A minibinder against a Neobacillus GntR family regulator: interface notes

R133 was the most distinctive residue of this site: an arginine on a target strand, with S166, L167 and Y168 close by. The target was a GntR family transcriptional regulator from Neobacillus; proteins of this family typically pair a DNA-binding domain with a domain that senses a small molecule.

Target sequence: MKVTKKGNQPLYKQIADYIRQKVDDGEWSVGYQIPPEIRLCEQFNVSRITIVKALERLVEEGLLVREQGKGTFVALPALSTESVELMSFTEEMKRKGKNPGSKVLSKSWSKPNIGIRERLKLGPSERVLSIKRLMMADDLPLGIQTSYLPEKHFPELMNHVTDNVSLYSVLQEHYGTIITQAIETYRAVQLDEEEKELLEVEHTETGFKVERLSFVGDMPVEFVHSIMRADHTYYSVKLVRKGF

The binder was a minibinder of 70 residues. Its first strand ran alongside the target segment from T180 to R187, with modelled backbone H-bonds to A182, E184 and Y186. The loop after its first helix carried D21, which formed a salt bridge with R133, and F22, which sat among M135, G143, Q145, S226 and M228. Its second helix set M33 and L36 against F208 and neighboring residues.

Starting binder sequence: SYVEIKVRRDITEEELRLGNDFFPNPRLRQAVMALLQAAANGLDLDEGRRIAEAIAKKYDAEASLRVVSN

Structure prediction before any mutation:
């Protein structure tokens, strides 16, 4: 990358903006190790003082963190009560020229376990369609979603859900069902080996488990169990540290 | 033990059209996931709860953060 001494912006700000853009675009995800200062000096053809100043600014902003004896890494974004500019999933994908999609991994009718049955207010003999899908942007896996939908509300639903089909569009178009509210729970998890393989994650990595109970009014119509990779090439999120 | 964030909210038709089945509101999801990661990395839980409430207010939702024992 080039920086220029001709302009209204000091060199250290140009370098900080370059690094910020790499993080914002998702090219450098949380935990990524920034090149050593010597390599950055070579890359930008600037003094060490200039690089140090740029990195110190980014550490003060909470974008980077120094780990003594190991280097400088992309930090978890600083959290605050103030909003940060967030890019929607659709906007990010369009900007990068990618399309959201899905691949059906399995689907079957079954009697759900007691926890799912109680959440969906089902009788003991009532079945659900279980749909396991790999959610993707083009060829990039983002998460694994298993949806449970009552047969009594959605007879023959299995026939309408194939690759790249929006389940919620199917519910509306074929059954007149429009989700009006949801309860979601989020927690951090460690990915197991099958999840790492499906999500194309090499090392032991954390992920997120999301459970969603979706409603039409007060009637539960869908329970969802999702495992998501922690990094996203399609989202750039900055959270501003609130002064404490 | 682990930290859990619970969110309850209305889903708009616009969100269903613009999101996919996986991400009805990707901005809300991203904010919640960032908070979870901060909590795992030592964010004070009272501060975490306050941030969860701020996220909820921004998205016209109800949110809470709790520690779940094993």
């Amino acid at each position: 990358m080039k920086v220029t001494k001709k302009g209204n912006q000091p060199l250290y700000k140009q370098i900080a903006d370059y690094i910020r853009q790499k993080v914002d675009d998702g090219e450098w995800s949380v935990g990524y190790q920034i090149p050593p200062e010597i390599r950055l000096c070579e890359q930008f053809n600037v003094s060490r003082i200039t690089i140090v100043k740029a990195l110190e600014r980014l550490v003060e902003e909470g974008l980077l963190v120094r780990e003594q004896g190991k280097g400088t890494f992309v930090a978890l974004p600083a959290l605050s009560t103030e909003s940060v500019e967030l890019m929607s999933f659709t906007e990010e994908m369009k900007r990068k020229g990618k399309n959201p999609g899905s691949k059906v991994l399995s689907k079957s009718w079954s009697k759900p376990n007691i926890g799912i049955r109680e959440r969906l207010k089902l009788g003991p003999s009532e079945r659900v369609l279980s749909i396991k899908r790999l959610m993707m942007a083009d060829d990039l896996p983002l998460g694994i979603q298993t949806s449970y939908l009552p047969e009594k509300h959605f007879p023959e639903l299995m026939n309408h859900v194939t690759d790249n089909v929006s389940l919620y569009s199917v519910l509306q178009e074929h059954y007149g069902t429009i989700i009006t509210q949801a309860i979601e729970t989020y927690r951090a998890v460690q990915l197991d080996e099958e999840e790492k393989e499906l999500l194309e994650v090499e090392h032991t990595e954390t992920g997120f488990k999301v459970e969603r109970l979706s409603f039409v009014g007060d009637m539960p119509v869908e329970f969802v169990h999702s495992i998501m990779r922690a990094d996203h090439t399609y989202y750039s999120v900055k959270l501003v540290r609130k002064g404490f | 033990s682990y930290v859990e964030i619970k969110v309850r909210r209305d889903i708009t038709e616009e969100e269903l059209r613009l999101g996919n089945d996986f991400f009805p509101n990707p901005r809300l999801r991203q904010a919640v996931m960032a908070l979870l990661q901060a909590a795992a990395n030592g964010l004070d839980l009272d501060e975490g709860r306050r941030i969860a409430e701020a996220i909820a207010k921004k998205y016209d939702a109800e949110a809470s953060l709790r520690v779940v024992s094993n």

No binding was measured: the structures are models, and the effect of each mutation was inferred from how favorably a structure prediction model rated the interface. Each design below was built on the incumbent, the best binder so far, and replaced it only if it was predicted to be better.

1. The first design combined E4D + R8M, both on the binder's first strand. In the incumbent, E4 lay against the target's T185, while R8 formed an H-bond to Q181 and rested against I183. Engineered into the incumbent, the pair was predicted to loosen binding to the target by a wide margin, so the starting binder stayed the incumbent. Neither new side chain had a reliably modelled position. Methionine cannot replace arginine's charge or its H-bonds, which may have contributed, but the two mutations were not separated.

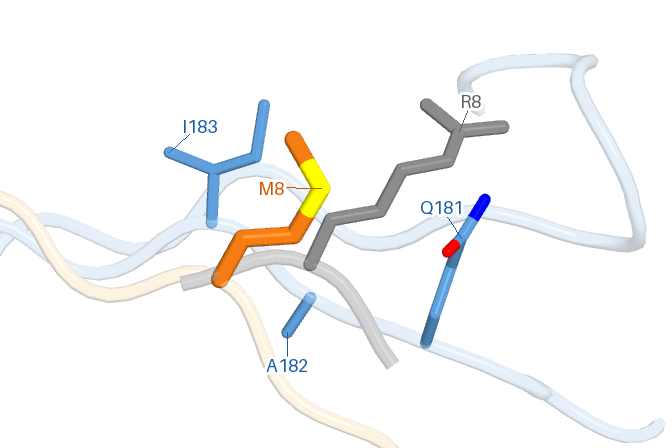
R8M near Q181, A182 and I183 of the target, with the old side chain in gray, the new one in orange and the target's residues in blue. Throughout, dashed lines are the polar contacts of just the one model drawn; the description keeps to bonds found in a majority of the models.

2. The next design was M33R, on the second helix. M33 made contact with F208 and M228, both greasy residues of the target. The M33R variant's predicted affinity for the target decreased greatly, and the incumbent was kept. The model did not place R33 dependably. A likely reason is that a charged side chain was a poor match for a hydrophobic patch.

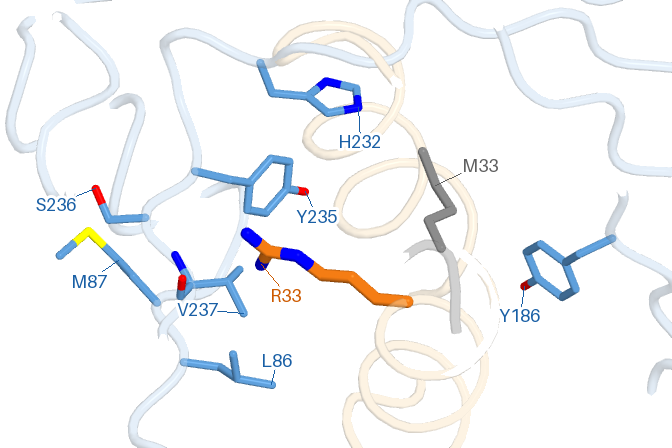
M33R laid onto the earlier design's pose, with target residues including Y186, Y235 and V237.

3. Q37M came one turn further along the same helix, where Q37 had only marginal contact with the target's F208. It was Q37M that was being evaluated, and the resulting binder was predicted to be about as tight a binder of the target as the incumbent, which was retained. M37 settled against F208 more firmly than glutamine had. The extra hydrophobic contact seemed to add little at what was probably the rim of the interface.

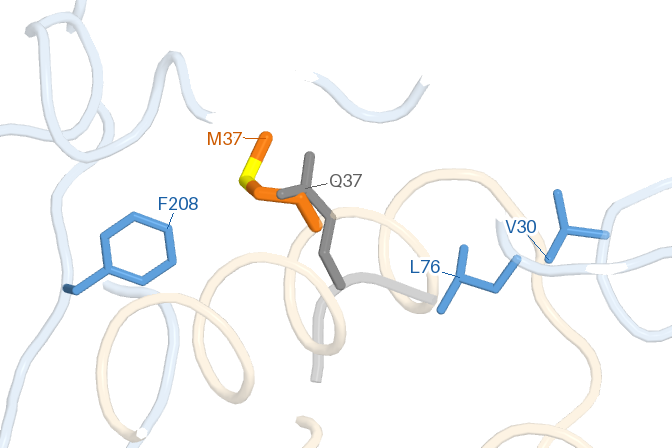
Q37M beside V30, L76 and F208 of the target.

4. P24L changed the loop leading into the second helix, where P24 leaned on the target's R212. P24L rendered the binder more potent at binding the target, by prediction, and this design became the new incumbent. L24 kept the contact with R212 and added one with Y168. Leucine's larger, flexible hydrophobic side chain probably allowed the added contact.

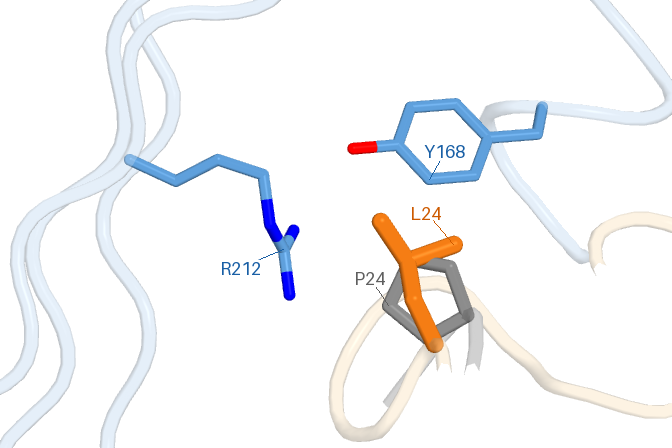
P24L between Y168 and R212 of the target.

5. I11L + F22L altered two loop positions. I11 touched the target from I179 to A182 and shared a backbone H-bond with T180; F22 was surrounded by M135, L142, G143, Q145, S226 and M228. It was I11L + F22L whose consequences for binding were examined here: predicted binding worsened severely, and the incumbent with L24 stayed. L11 kept only the backbone H-bond, L22 no longer reached Q145 or S226, the whole pose shifted, and D21 lost its packing against R133. Leucine is smaller than phenylalanine and has no ring, so it may have filled the space around F22 less well, though the share of each mutation is unknown.

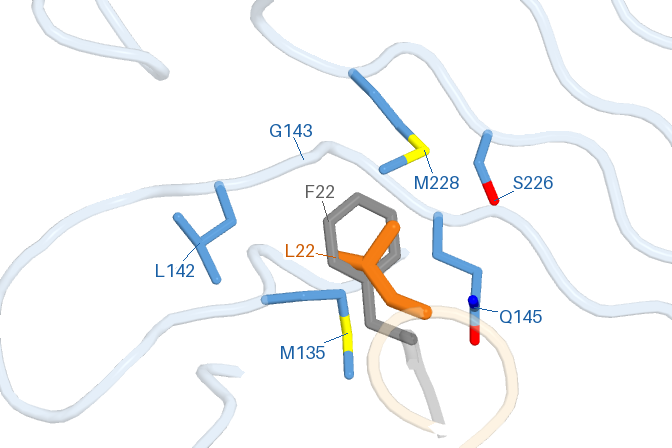
F22L among M135, L142, G143, Q145, S226 and M228 of the target.

6. E4Q + L36W paired a first-strand mutation with one on the second helix. E4 sat against the target's T185, and L36 against Y186, R187 and F208. For the E4Q + L36W variant, the interface with the target was predicted to bind far worse, leaving the incumbent in place. Neither Q4 nor W36 was modelled with any certainty. Tryptophan is much bulkier than leucine and may not have fitted, but the loss of the negative charge at position 4 could also have mattered.

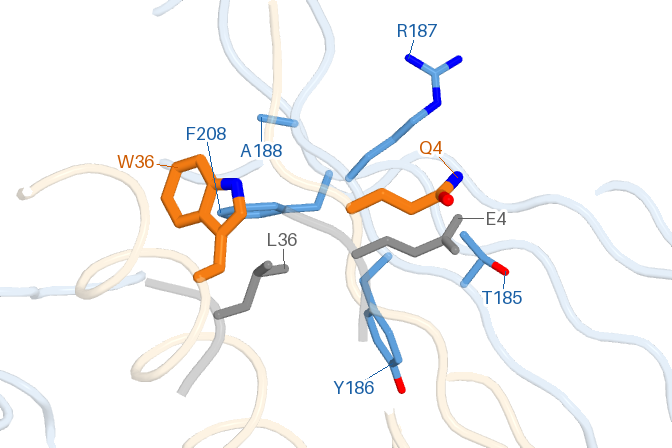
L36W and E4Q near T185, Y186, R187 and F208 of the target.

7. Q30A shortened a side chain on the second helix that touched the target's Y235 and V237. Engineered into the incumbent, the Q30A mutation was predicted to preserve binding to the target at about the same level, and the incumbent was not replaced. A30 kept V237 but gave up Y235, while the binder's R27 gained a contact with V84. Glutamine's polar group apparently did little that alanine could not do without.

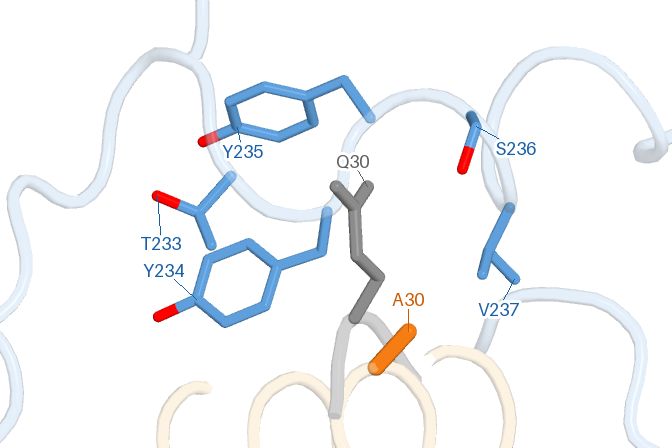
Q30A near Y235, S236 and V237 of the target.

8. D21R affected the loop residue facing R133. Through its side chain, D21 made a salt bridge with R133 and H-bonds to S166 and to the backbone of L167 and Y168; its own backbone bonded to Q145 and R212. The D21R variant's predicted affinity for the target fell sharply, and the incumbent was unchanged. No trustworthy placement of R21 emerged. The simplest explanation is charge: arginine put a positive group where a negative one had paired with R133.

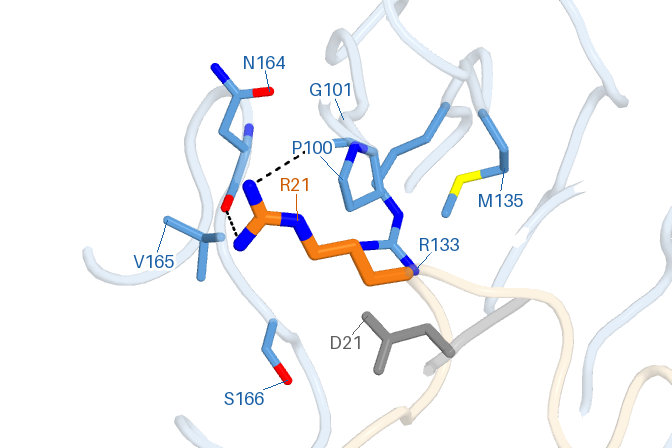
D21R near R133, M135, V165 and S166 of the target.

9. K58R was a conservative mutation on the third helix, where K58 came only loosely near the target's L79 and S80. It was K58R under evaluation, and the resulting binder was modelled as about as tight a binder of the target as the incumbent, which was kept. R58 held no lasting contact with the target. Since the positive charge was conserved and little contact existed to lose, a neutral result was unsurprising.

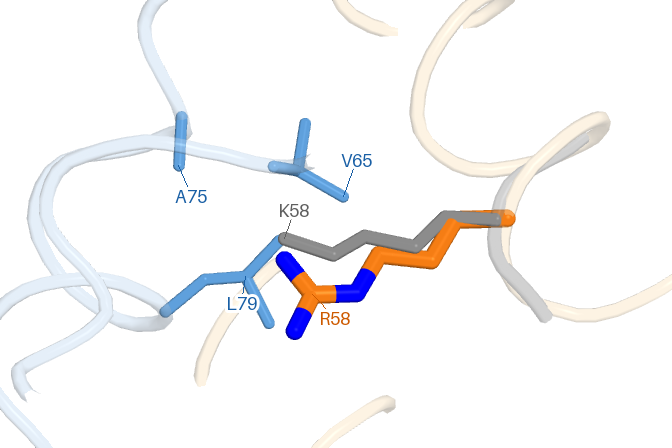
K58R near V65, A75 and L79 of the target, with the old binder laid onto the new pose.

10. R29T + D46E joined a mutation on the second helix to one on the third. R29 touched the target's M228 and brought its positive charge close to that of R212; D46 had no steady contact with the target. R29T + D46E rendered the binder more potent at binding the target, by prediction, and became the new incumbent. T29 formed an H-bond to Y186 and rested against it, while E46 still touched nothing steadily. Elsewhere, L24 gained I179, P26 gained F89 and I11 lost I179. Removing the like charge near R212 may have helped, although R29T was not tested without D46E.

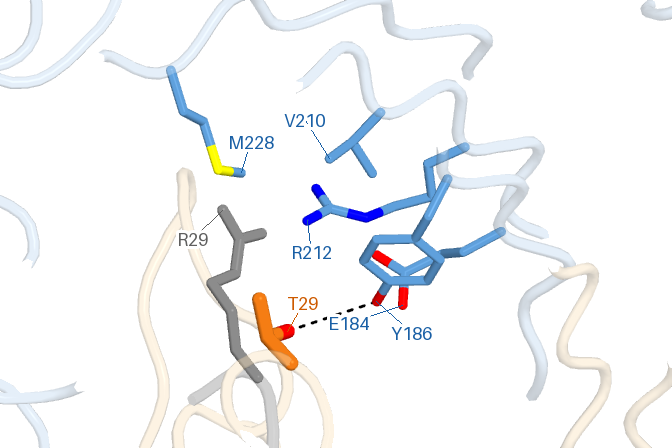
R29T near E184, Y186, R212 and M228 of the target.

11. R9Y returned to the first strand, where R9 shared a backbone H-bond with the target's A182. It was R9Y whose consequences were followed here: predicted binding held at about the same level, and the incumbent remained. Y9 kept the backbone H-bond, lay against A182 and E184, and formed an H-bond to E184. Other contacts were lost, including L18's backbone H-bond with F89 and L24's contact with I179. These losses may have offset the gains.

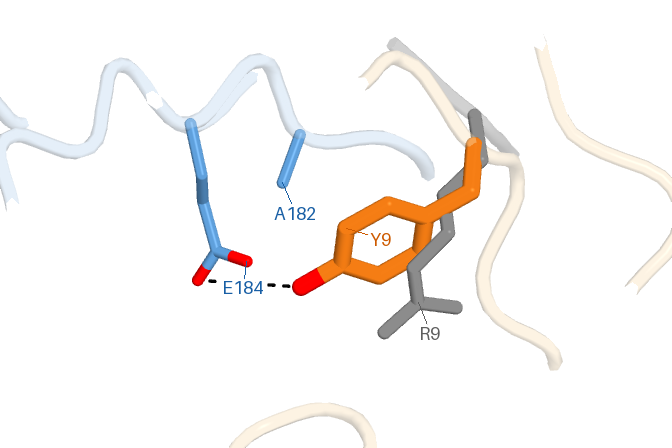
R9Y beside A182 and E184 of the target.

12. V67M was on the binder's second strand, where V67 had no steady contact with the target. For the V67M variant, the interface with the target was predicted to bind no differently to any clear degree, so the incumbent stood. M67 also lacked a steady contact. I11 regained I179 and L43 lost G31, small shifts that the mutation does not obviously explain. Its distance from the target probably accounts for the neutral result.

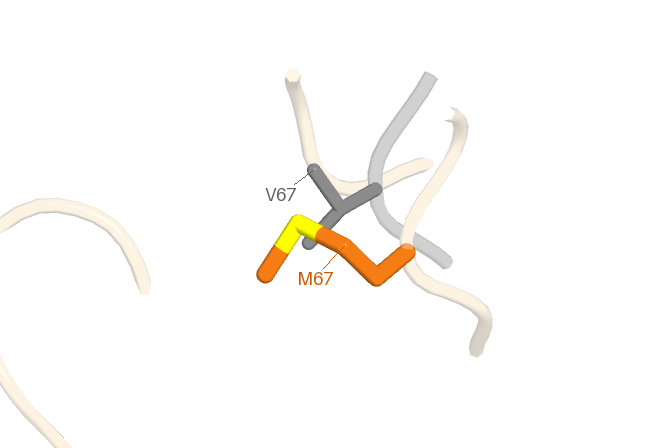
V67M, with no target residue close enough to be drawn.

13. E13R + I55K changed the first and third helices. E13 had slight contact with the target's I178, and I55 with L76. Engineered into the incumbent, the pair was predicted to loosen binding to the target drastically, and the incumbent was kept. Neither R13 nor K55 could be placed with assurance. The earlier contacts were too slight to explain so large a loss. Both mutations added positive charge, which may have been unwelcome, but which one mattered is unknown.

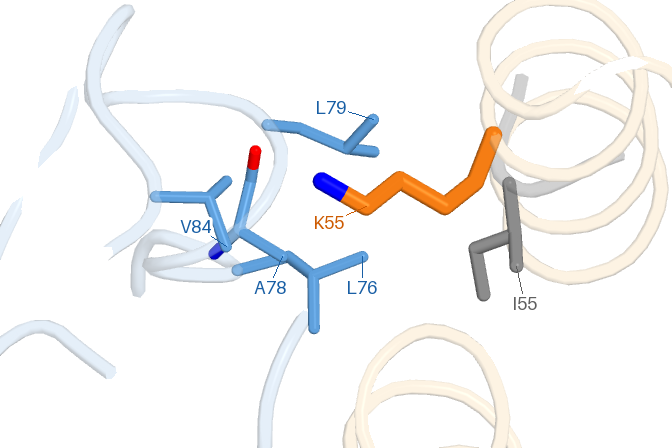
I55K near L76, A78, L79 and V84 of the target, laid onto the earlier design's pose.

14. Y2F + I5V made two gentle changes on the first strand. Y2 lay against the target's R187, and I5 shared a backbone H-bond with Y186. The Y2F + I5V variant's predicted affinity for the target was maintained, near enough, and the incumbent was not displaced. F2 still met R187, and V5 kept the backbone H-bond. Both replacements resembled the originals, so tyrosine's hydroxyl and isoleucine's extra carbon were probably dispensable here.

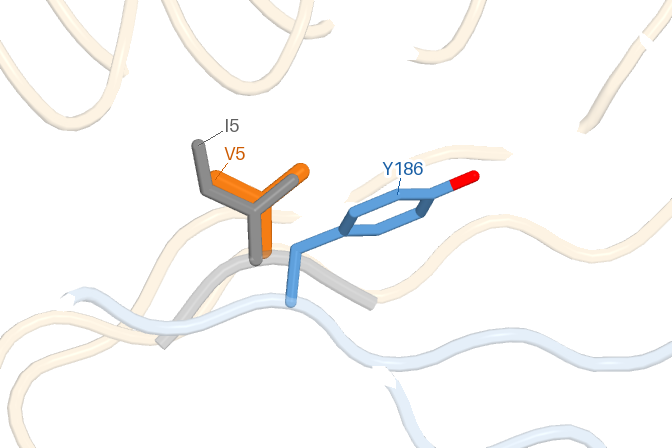
I5V beside Y186 of the target.

15. M33W + I51M altered the second and third helices. M33 touched the target's F208 and M228, and I51 touched L76. It was M33W + I51M being evaluated, and the resulting binder was predicted to be roughly as tight a binder of the target as the incumbent, which again was retained. W33 kept F208 but not M228, and M51 moved to V30. F23 gained M135, while T29 lost its H-bond to Y186. Both new side chains were still hydrophobic, which may be why the interface tolerated them.

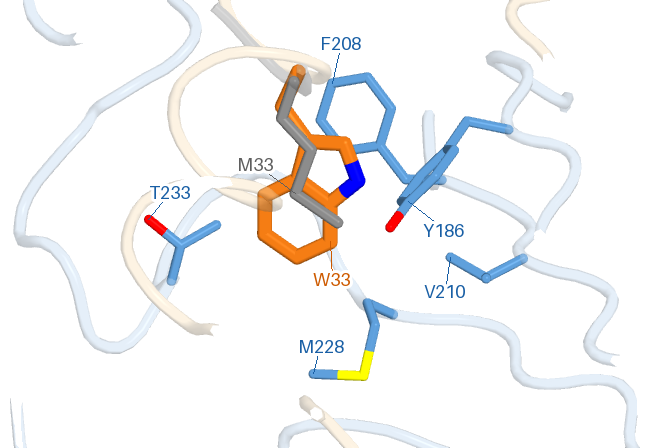
M33W near Y186, F208, V210 and M228 of the target.

The overall best was therefore the design from the tenth paragraph, carrying P24L + R29T + D46E. It was predicted to be a far better binder than the start.

Final binder sequence: SYVEIKVRRDITEEELRLGNDFFLNPRLTQAVMALLQAAANGLDLEEGRRIAEAIAKKYDAEASLRVVSN

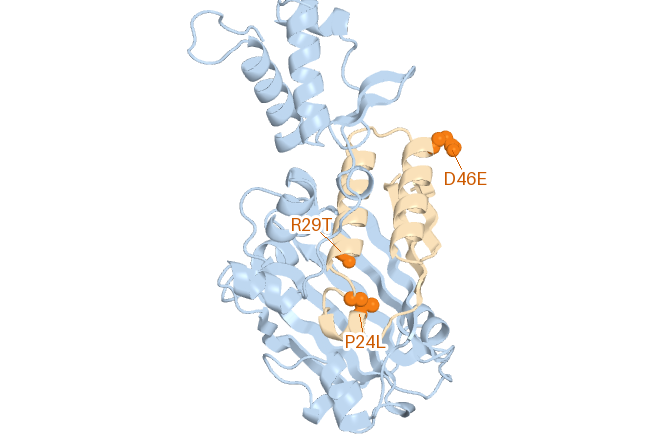
The whole final complex, with the target in pale blue, the binder in pale orange and the side chains that differ from the start as orange spheres.

What this target wants from a binder

The predictions favored a negative side chain at position 21, where aspartate met R133 and arginine was strongly disfavored. Next to it, they favored keeping phenylalanine at 22, within the pocket formed by M135, L142, G143 and M228, though leucine there was tested only together with I11L. Leucine at 24 was preferred over proline, with Y168 and R212 as its partners.

On the second helix, position 33 called for a hydrophobic side chain against F208: methionine and, alongside I51M, tryptophan were accepted, but arginine was not. Leucine at 36 looked worth keeping, since tryptophan failed there, albeit together with E4Q. Threonine at 29 was favored over arginine near R212, with the caveat that D46E came with it.

Along the first strand, the backbone pairing with A182, E184 and Y186 seemed to matter more than some of the side chains: R9Y was tolerated, as was Y2F + I5V. Glutamate at 4 and arginine at 8 are best left alone, because every design that changed them was predicted to be far worse, though always with a second mutation present.

The predictions advise against placing a positive charge opposite R133 or any charge against F208 and M228, and they urge caution with added positive charge at 13 and 55. Positions 30, 37, 58 and 67 accepted the changes tried without clear gain, so they offer freedom more than affinity.